The target was bacterial thioredoxin-2, with the sequence: MMKENNSCAQVNSEQELVSALKENNKVIALFYASWCPFCSRFLPVFKKQAESREGRFLLVRDDEESIGGKYSVQVFPTVLFFENVVVAKRLDGKAGSGIQEKQLVEFINSCSLI

The starting binder was a nanobody, numbered here sequentially along its chain: QVQLVESGGGLVQPGGSLRLSCAASGFLLSDYYNYWVRQAPGKGPEWLSHMSKDGSRTKYTDSVKGRFTISRDNAKNTLYLQMNSLKPDDTAVYYCVAFSGGEGGIEYWGQGTQVTVSS

Predicted starting complex, target first:
């Protein structure tokens, strides 16, 4: 397990991502970059939804853009729902505005986390 | 105490060039991600280009790639945008932004400099 900020586990490489996905069959993952201002604003929103749902939510820090391409992530922030290591649903950020809290809540509700 | 000041804007004919400068005071640009952002009349802000803290990585939107070049002089604590092959669609107020990075990061914005490309 990578170092965490007490609210949500984080991975920093493709290898770490795959390992985390193998540990839990249903994961909602945020792909983001520390240089992205829209991500900076979205991170606390995402972490709030992760509270009390340990193992279901994951942060993927992709500052070098070396991870997200394999999953067709073209914009940060982007949220992916994985089922058994495969992308089942996606919520792509919009260039210039990112992702809003209502969009995230609706996305999470559409996922079969049970 | 913290300030970013853009300069170098003005009126230029299509096909012309301008170099924008952004002088920082109260902090080092190299401690921040540095952005150029423009806002044309009636449009939302367009984040054109940025440079990593150590200067090793630069990125551009497709609309300016190949025409605009971001650079930084750390000794002068100044960020630059070299703009070549200017088009009327490049008409906008251009802002320099310093972003601390990470969750809850701080953005410092300049007041902007007007660029007008018109025949």
């Amino acid at each position: 397990m990578m170092k965490e900020n007490n609210s949500c586990a984080q991975v920093n490489s493709e290898q770490e991502l795959v390992s985390a996905l193998k540990e839990n069959n249903k994961v909602i993952a945020l792909f983001y970059a520390s240089w992205c201002p829209f991500c900076s604003r979205f991170l606390p929103v995402f972490k709030k939804q992760a509270e009390s749902r340990e193992g279901r939510f994951l942060l993927v820090r992709d500052d070098e853009e070396s991870i997200g391409g394999k999953y067709s992530v073209q914009v940060f922030p982007t949220v992916l729902f994985f089922e058994n290591v495969v992308v089942a649903k996606r919520l792509d950020g919009k260039a210039g505005s990112g992702i809003q809290e209502k969009q995230l809540v609706e996305f999470i509700n559409s996922c079969s986390l049970i | 105490q913290v300030q970013l000041v853009e300069s170098g804007g003005g009126l230029v004919q299509p096909g012309g060039s301008l170099r924008l400068s952004c002088a920082a005071s109260g902090f080092l640009l190299s401690d921040y991600y540095n952005y150029w952002v423009r806002q044309a009349p009636g449009k939302g802000p367009e984040w054109l280009s940025h440079m990593s803290k150590d200067g090793s990585r630069t990125k551009y939107t497709d609309s300016v790639k190949g025409r605009f070049t971001i650079s930084r002089d750390n000794a002068k604590n100044t960020l630059y945008l070299q703009m070549n092959s200017l088009k009327p669609d490049d008409t906008a107020v251009y802002y320099c932004v310093a972003f601390s990075g990470g969750e809850g990061g701080i953005e410092y914005w300049g007041q902007g400099t007007q660029v007008t490309v018109s025949s």

All structures and binding outcomes below were estimated by computation, and none was measured.

The first mutant, Tyr33→Lys with Gly101→Thr, had far lower predicted affinity than the starting design, which remained the running best. Tyr33, in the binder's CDR1, had rested against the target's Trp35, while Gly101 in CDR3 only grazed the target's Ser34. The mutant could not be placed reliably, and neither substitution could be blamed alone.

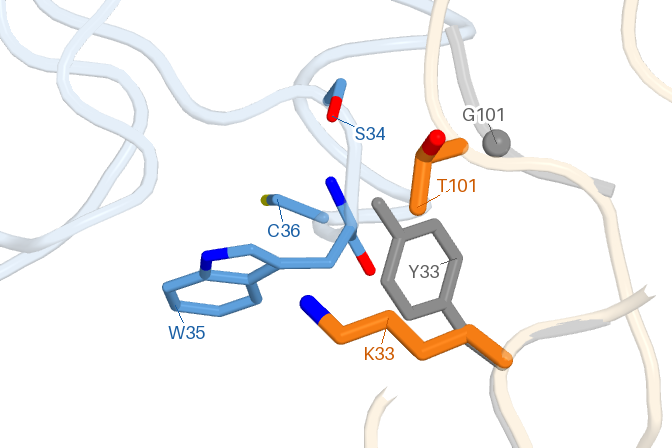
Tyr33→Lys and Gly101→Thr are laid onto the earlier pose, with old side chains in gray, new ones in orange and target Ser34, Trp35 and Cys36 in blue. Dashes in these pictures mark polar contacts in a single prediction; only those that persist from model to model count as bonds in the text.

Tyr33→Asn with Tyr35→Arg gave a large predicted loss of affinity. The binder's Tyr35, also in CDR1, had hydrogen-bonded to the backbone of target Trp35 and leaned on target Pro37. No dependable binding mode emerged, perhaps because two polar side chains made poor substitutes for aromatic rings on this nonpolar patch.

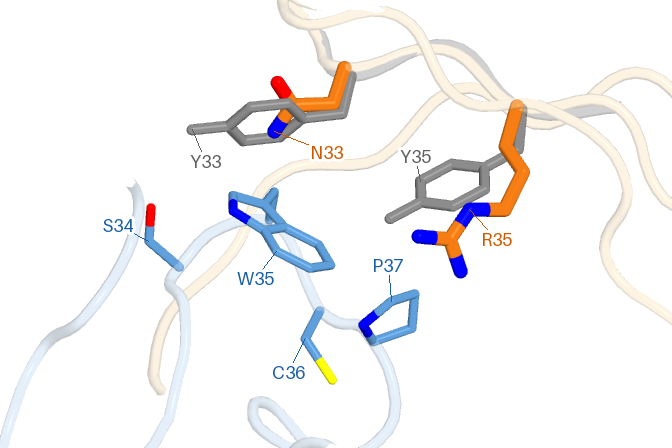
Tyr33→Asn and Tyr35→Arg are laid onto the earlier pose beside target Ser34, Trp35, Cys36 and Pro37.

The calculation placed Arg57→Tyr with Gly101→Ser far below the running best. Arg57, in CDR2, had only brushed the target's Asp63 and Glu64, and the mutant's position was uncertain. Removing a positive charge near this acidic loop may have mattered, though such faint contacts explained little.

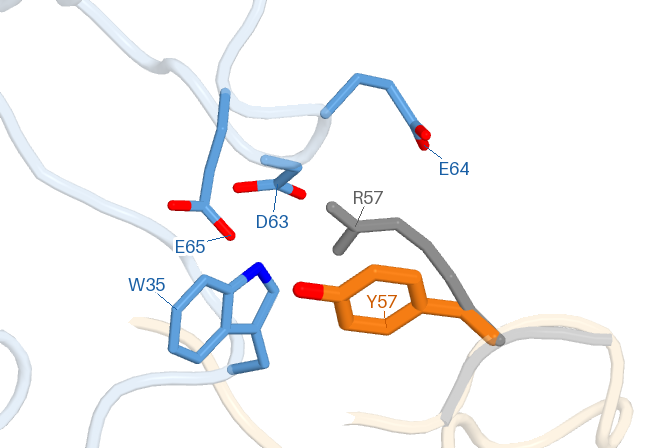
Arg57→Tyr is laid onto the earlier pose near target Trp35, Asp63, Glu64 and Glu65.

With Gly101→Leu and Gly105→Tyr, predicted affinity fell sharply. The backbone of CDR3's Gly105 had hydrogen-bonded to Ser40, in a target helix. The mutant found no convincing fit. Glycine permits close approaches and unusual backbone angles, and two bulky replacements could have cost the loop either freedom.

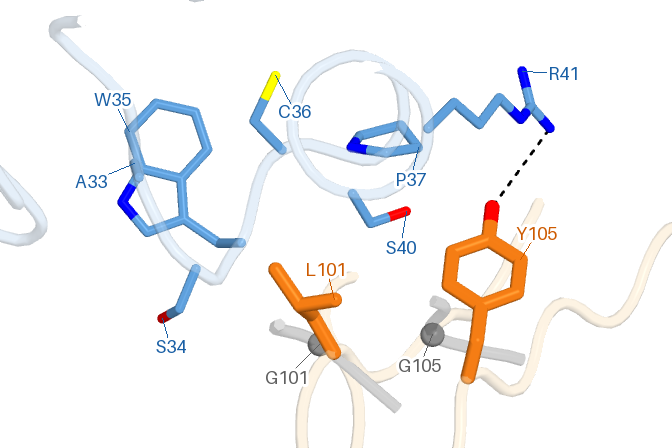
Gly101→Leu and Gly105→Tyr are shown with target residues including Ser34, Trp35, Ser40 and Arg41.

The mutant combining Gly101→Ser and Glu103→Asp showed a steep predicted loss. Glu103, in CDR3, had lain along the target's Leu43, Pro44 and Lys47, forming a salt bridge with the lysine. Aspartate kept the charge but shortened the reach. With no trustworthy model of the complex, that effect could not be separated from the loss of the glycine.

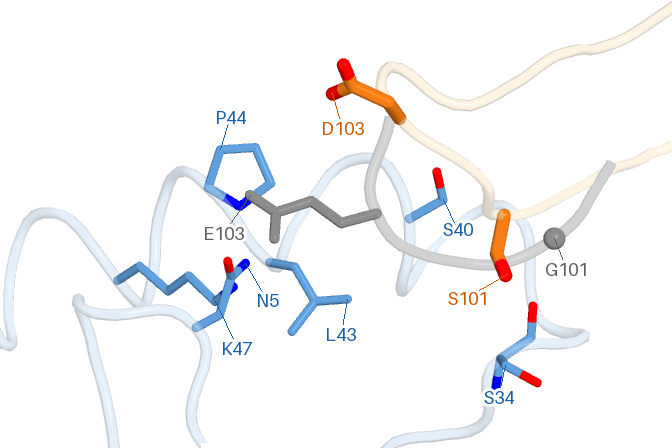
Gly101→Ser and Glu103→Asp are laid onto the earlier pose near target Ser34, Leu43, Pro44 and Lys47.

Glu103→Asp with Gly104→Pro ranked far beneath the running best in predicted affinity. The backbone of Gly104 had made hydrogen bonds with target Ser40. Proline lacks an amide hydrogen and restricts the backbone, so it may have disturbed that arrangement, but the aspartate was also present and the binding mode was unresolved.

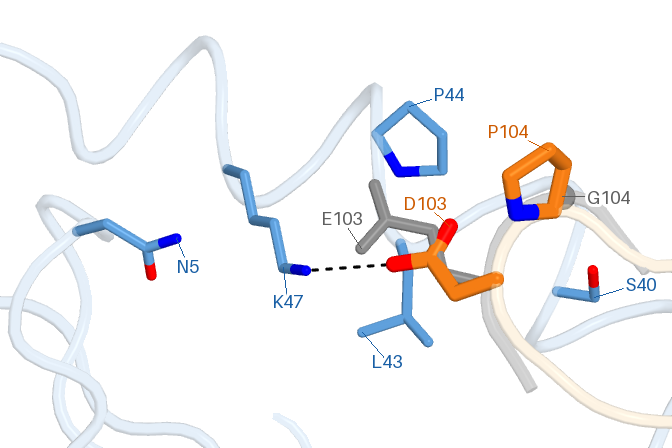
Glu103→Asp and Gly104→Pro are shown with target Ser40, Leu43, Pro44 and Lys47.

Predicted affinity was greatly diminished by Gly101→Lys alone. A glycine that hardly met target Ser34 had been replaced, yet the binder could no longer be positioned reliably. Since every mutant with a side chain here had fared badly, the glycine probably served the shape of CDR3 more than any direct contact.

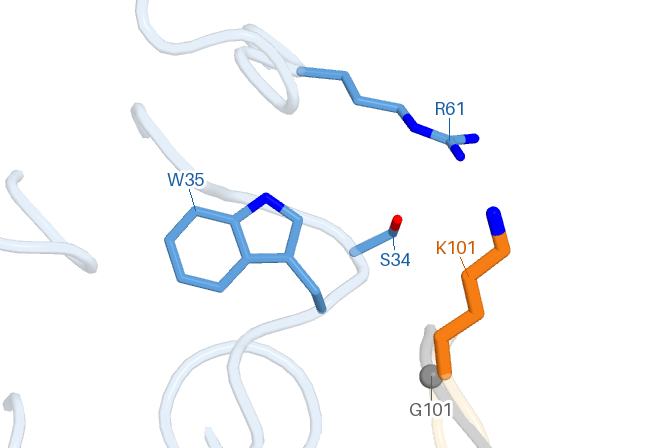
Gly101→Lys is shown near target Ser34, Trp35 and Arg61.

Gly102→Gln brought a large computed loss of affinity. This CDR3 glycine had used its backbone to hydrogen-bond with both the backbone of target Ser34 and target Ser40. No credible complex was found with glutamine, suggesting that a long polar side chain did not fit so near the target's surface.

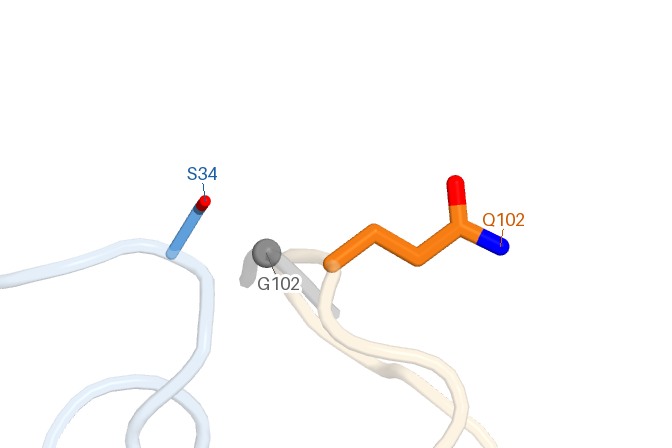
Gly102→Gln is shown beside target Ser34.

Modelling put Tyr33→Arg well below the running best, by a wide margin. The tyrosine's contact with target Trp35 gave way to an uncertain placement of the whole binder. Arginine can stack on tryptophan, but here a flexible, charged side chain apparently could not do the work of the ring.

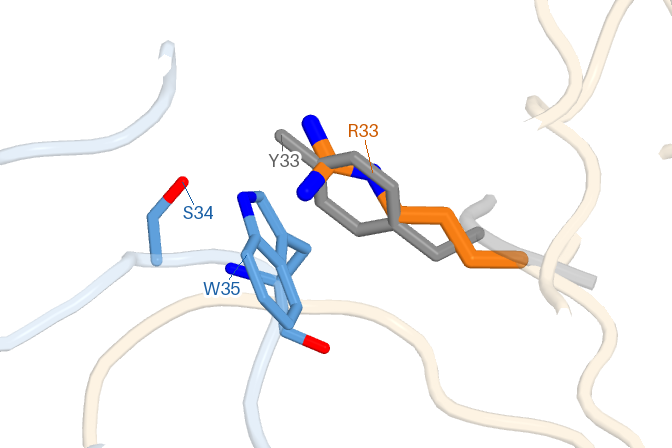
Tyr33→Arg is shown with target Ser34 and Trp35.

For Phe99→Val with Gly105→Asn, predicted affinity dropped far below the running best. Phe99, in CDR3, had covered the target's Trp35, Cys36, Pro37 and Ser40. The mutant had no well-defined binding mode. Valine was plausibly too short to span that surface, although changing Gly105, another partner of Ser40, could also have contributed.

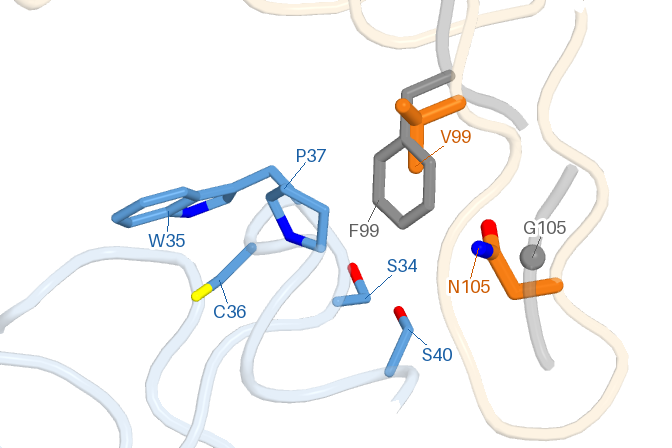
Phe99→Val and Gly105→Asn are shown with target Trp35, Cys36, Pro37 and Ser40.

His50→Lys, in CDR2, produced a large predicted loss. Both the histidine and the lysine lay against target Trp35, so the contacts did not explain the result. One possibility was the cost of partly burying a full positive charge beside the indole ring.

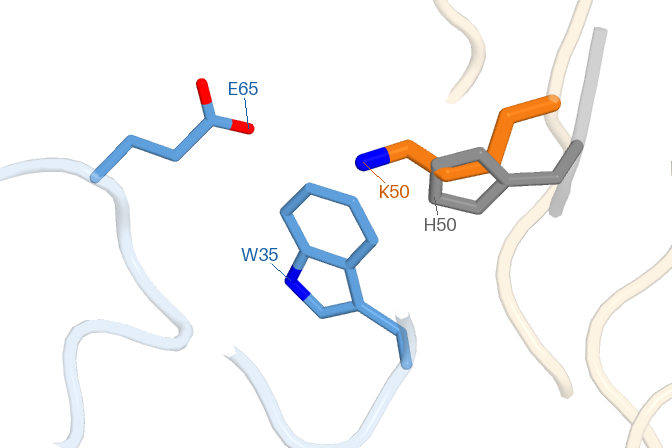
His50→Lys is shown near target Trp35 and Glu65.

The calculation placed Gly102→Ala above the running best, and the substitution was carried forward. Alanine kept the backbone hydrogen bond to target Ser34, gave up the one to Ser40, and nestled against the target's Tyr32, Ser34, Cys39 and Ser40. Elsewhere, the binder's Tyr33 gained contact with Ser34 and its Lys59 with target Trp35, while its Glu103 stopped packing along Leu43, Pro44 and Lys47. A methyl group seemed to fill a small hollow that could not accept glutamine.

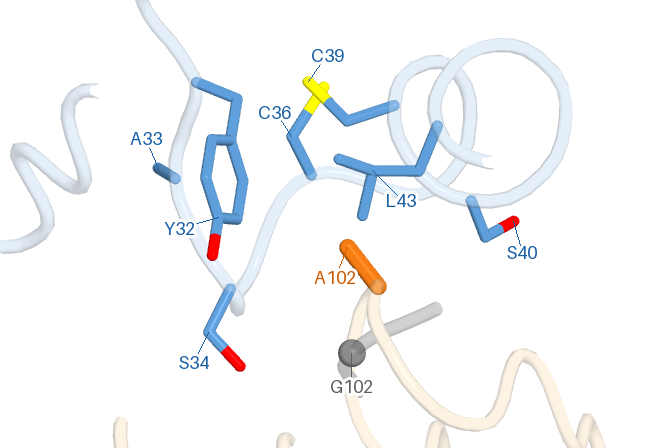
Gly102→Ala is shown among target Tyr32, Ser34, Cys39 and Ser40.

Predicted affinity declined steeply with Phe99→Trp and Ala102→Gly. Both residues had fitted closely around target Ser40, and the mutant could not be placed with any certainty. Reverting to glycine removed the useful methyl group, but the starting design had formed a modelled complex without it, so crowding by the larger tryptophan was a reasonable additional suspect.

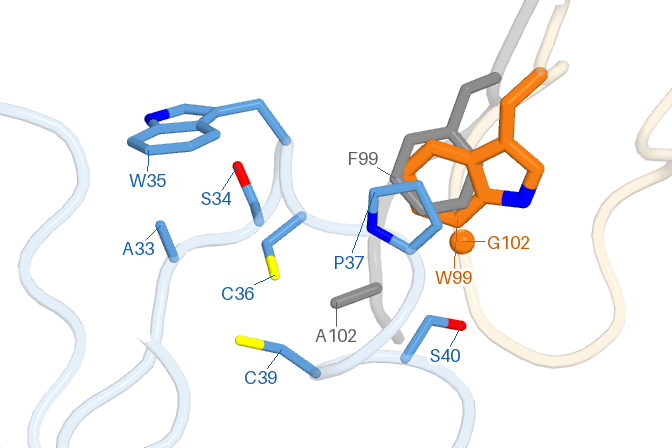
Phe99→Trp and Ala102→Gly are shown with target Ser34, Trp35, Cys36, Pro37, Cys39 and Ser40.

Tyr35→Trp with His50→Leu yielded a predicted gain, and both entered the running best. The binder's new Trp35 preserved the hydrogen bond to the backbone of target Trp35 and the contact with Pro37, and now also packed against that target tryptophan. Leu50 touched it too, as histidine had. A broader, less polar surface around the target's indole was a likely reason, though the credit could not be divided.

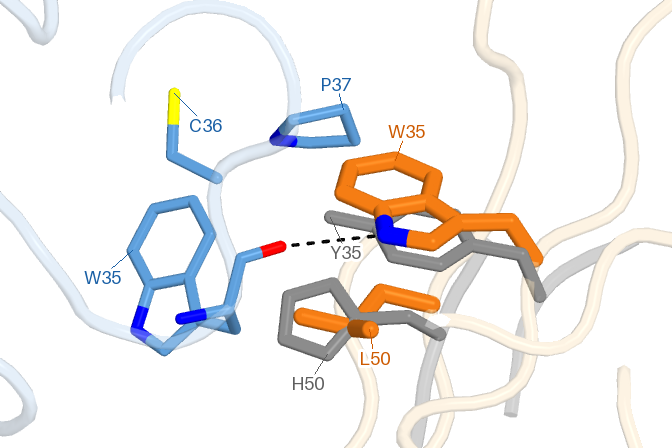
Tyr35→Trp and His50→Leu are shown with target Trp35, Cys36 and Pro37.

Tyr33→His with Phe99→Leu was computed to lie far below the running best. His33 still met target Trp35 and exchanged packing on Ser34 for a hydrogen bond to it. Leu99 reached only Pro37, abandoning the target's Trp35, Cys36 and Ser40. That shrunken coverage offered the more obvious explanation, but neither substitution was tested alone.

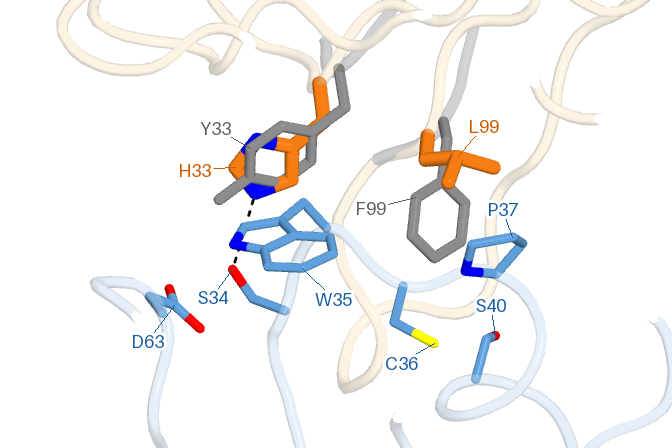
Tyr33→His and Phe99→Leu are shown with target Ser34, Trp35, Cys36, Pro37 and Ser40.

Predicted affinity improved with Arg57→Lys and Gly104→Thr, and both were kept. In the running best, Arg57 had by now been hydrogen-bonding to the backbone of target Asp63, touching Glu64 and forming a salt bridge with Glu65. Lys57 retained only the salt bridge but added contact with target Trp35, and the binder's Tyr33 gained a hydrogen bond to Ser34. Position 104 made no stable contact as either glycine or threonine. Lysine may have served both the indole and the acidic loop, though threonine could have helped by shaping CDR3.

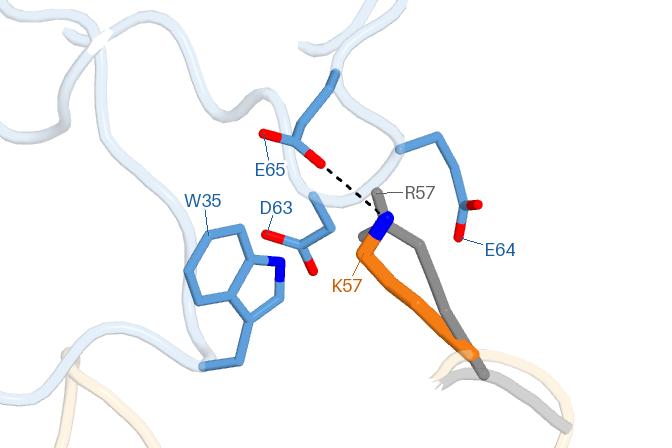
Arg57→Lys is shown with target Trp35, Asp63, Glu64 and Glu65.

Tyr33→Leu gave a predicted loss of affinity. Leucine still touched target Trp35 but lost both the packing and the hydrogen bond with Ser34. The binder's Glu103 also lost a hydrogen bond to Ser34, and its Lys57 left Trp35 and switched its salt bridge from Glu65 to Glu64. Nonpolar bulk alone appeared insufficient, as tyrosine had also helped to hold its neighbors in place.

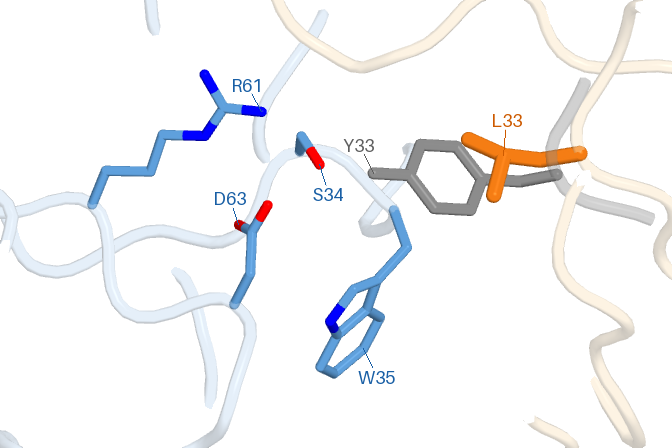
Tyr33→Leu is shown with target Ser34, Trp35, Arg61 and Asp63.

Modelling ranked Tyr33→Thr with Phe99→Tyr far below the running best. Thr33 kept contact with target Trp35, but both it and the binder's Glu103 were left without hydrogen bonds to Ser34. Tyr99 added hydrogen bonds to target Ser40 and the backbone of Cys36 while losing contact with Pro37. The new polar contacts apparently did not repay what the pair had given up.

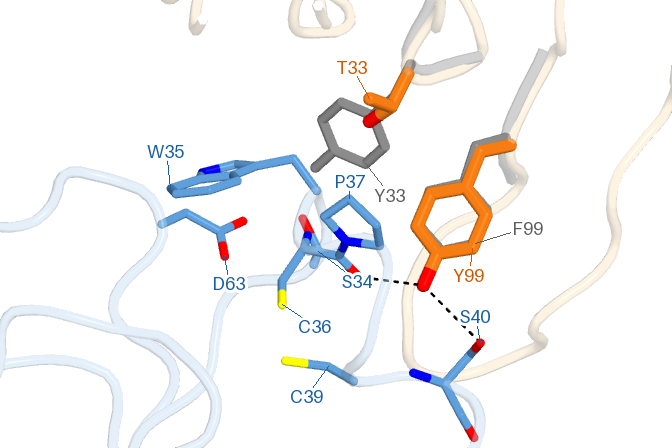
Tyr33→Thr and Phe99→Tyr are shown with target Ser34, Trp35, Cys36, Pro37 and Ser40.

The overall best design carried Tyr35→Trp, His50→Leu, Arg57→Lys, Gly102→Ala and Gly104→Thr. It had a confidently modelled interface and far higher predicted affinity than the start. Its sequence was: QVQLVESGGGLVQPGGSLRLSCAASGFLLSDYYNWWVRQAPGKGPEWLSLMSKDGSKTKYTDSVKGRFTISRDNAKNTLYLQMNSLKPDDTAVYYCVAFSGAETGIEYWGQGTQVTVSS

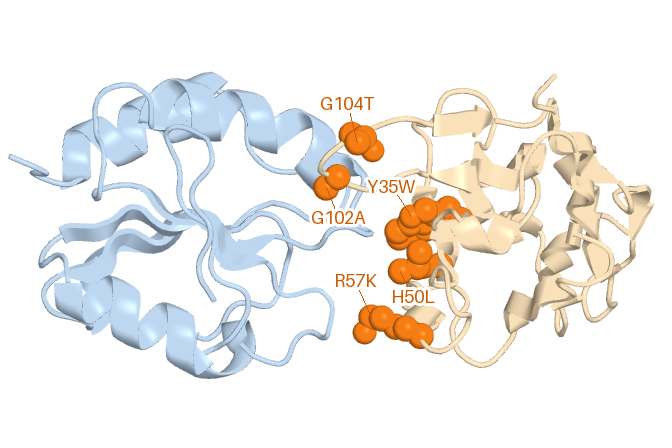
The final complex is shown with the target in pale blue, the binder in pale orange and the changed side chains as orange spheres.

The predictions favored a binder that enclosed the target's Trp35 and Pro37 with aromatic and aliphatic surfaces. The binder's Tyr33, Trp35, Leu50 and Phe99 supplied most of these, with framework Trp47 covering target Pro37 and Phe38. Position 33 did best as tyrosine, which combined a ring with a hydrogen bond to target Ser34. Position 99 did best as phenylalanine, although its alternatives were only tried in pairs. In CDR3, glycine was preferred at 101 and a small alanine at 102, and no mutant that replaced Gly105 fared well.

Charged side chains were favored where they met opposite charges: the binder's Lys57 and Lys59 with target Glu65, Glu103 with target Arg61, and Glu107 with target Arg41. The changes to avoid, by these predictions, were a positive charge at 33 or 50, loss of the ring at 33 or 99, and long side chains at 101 or 102.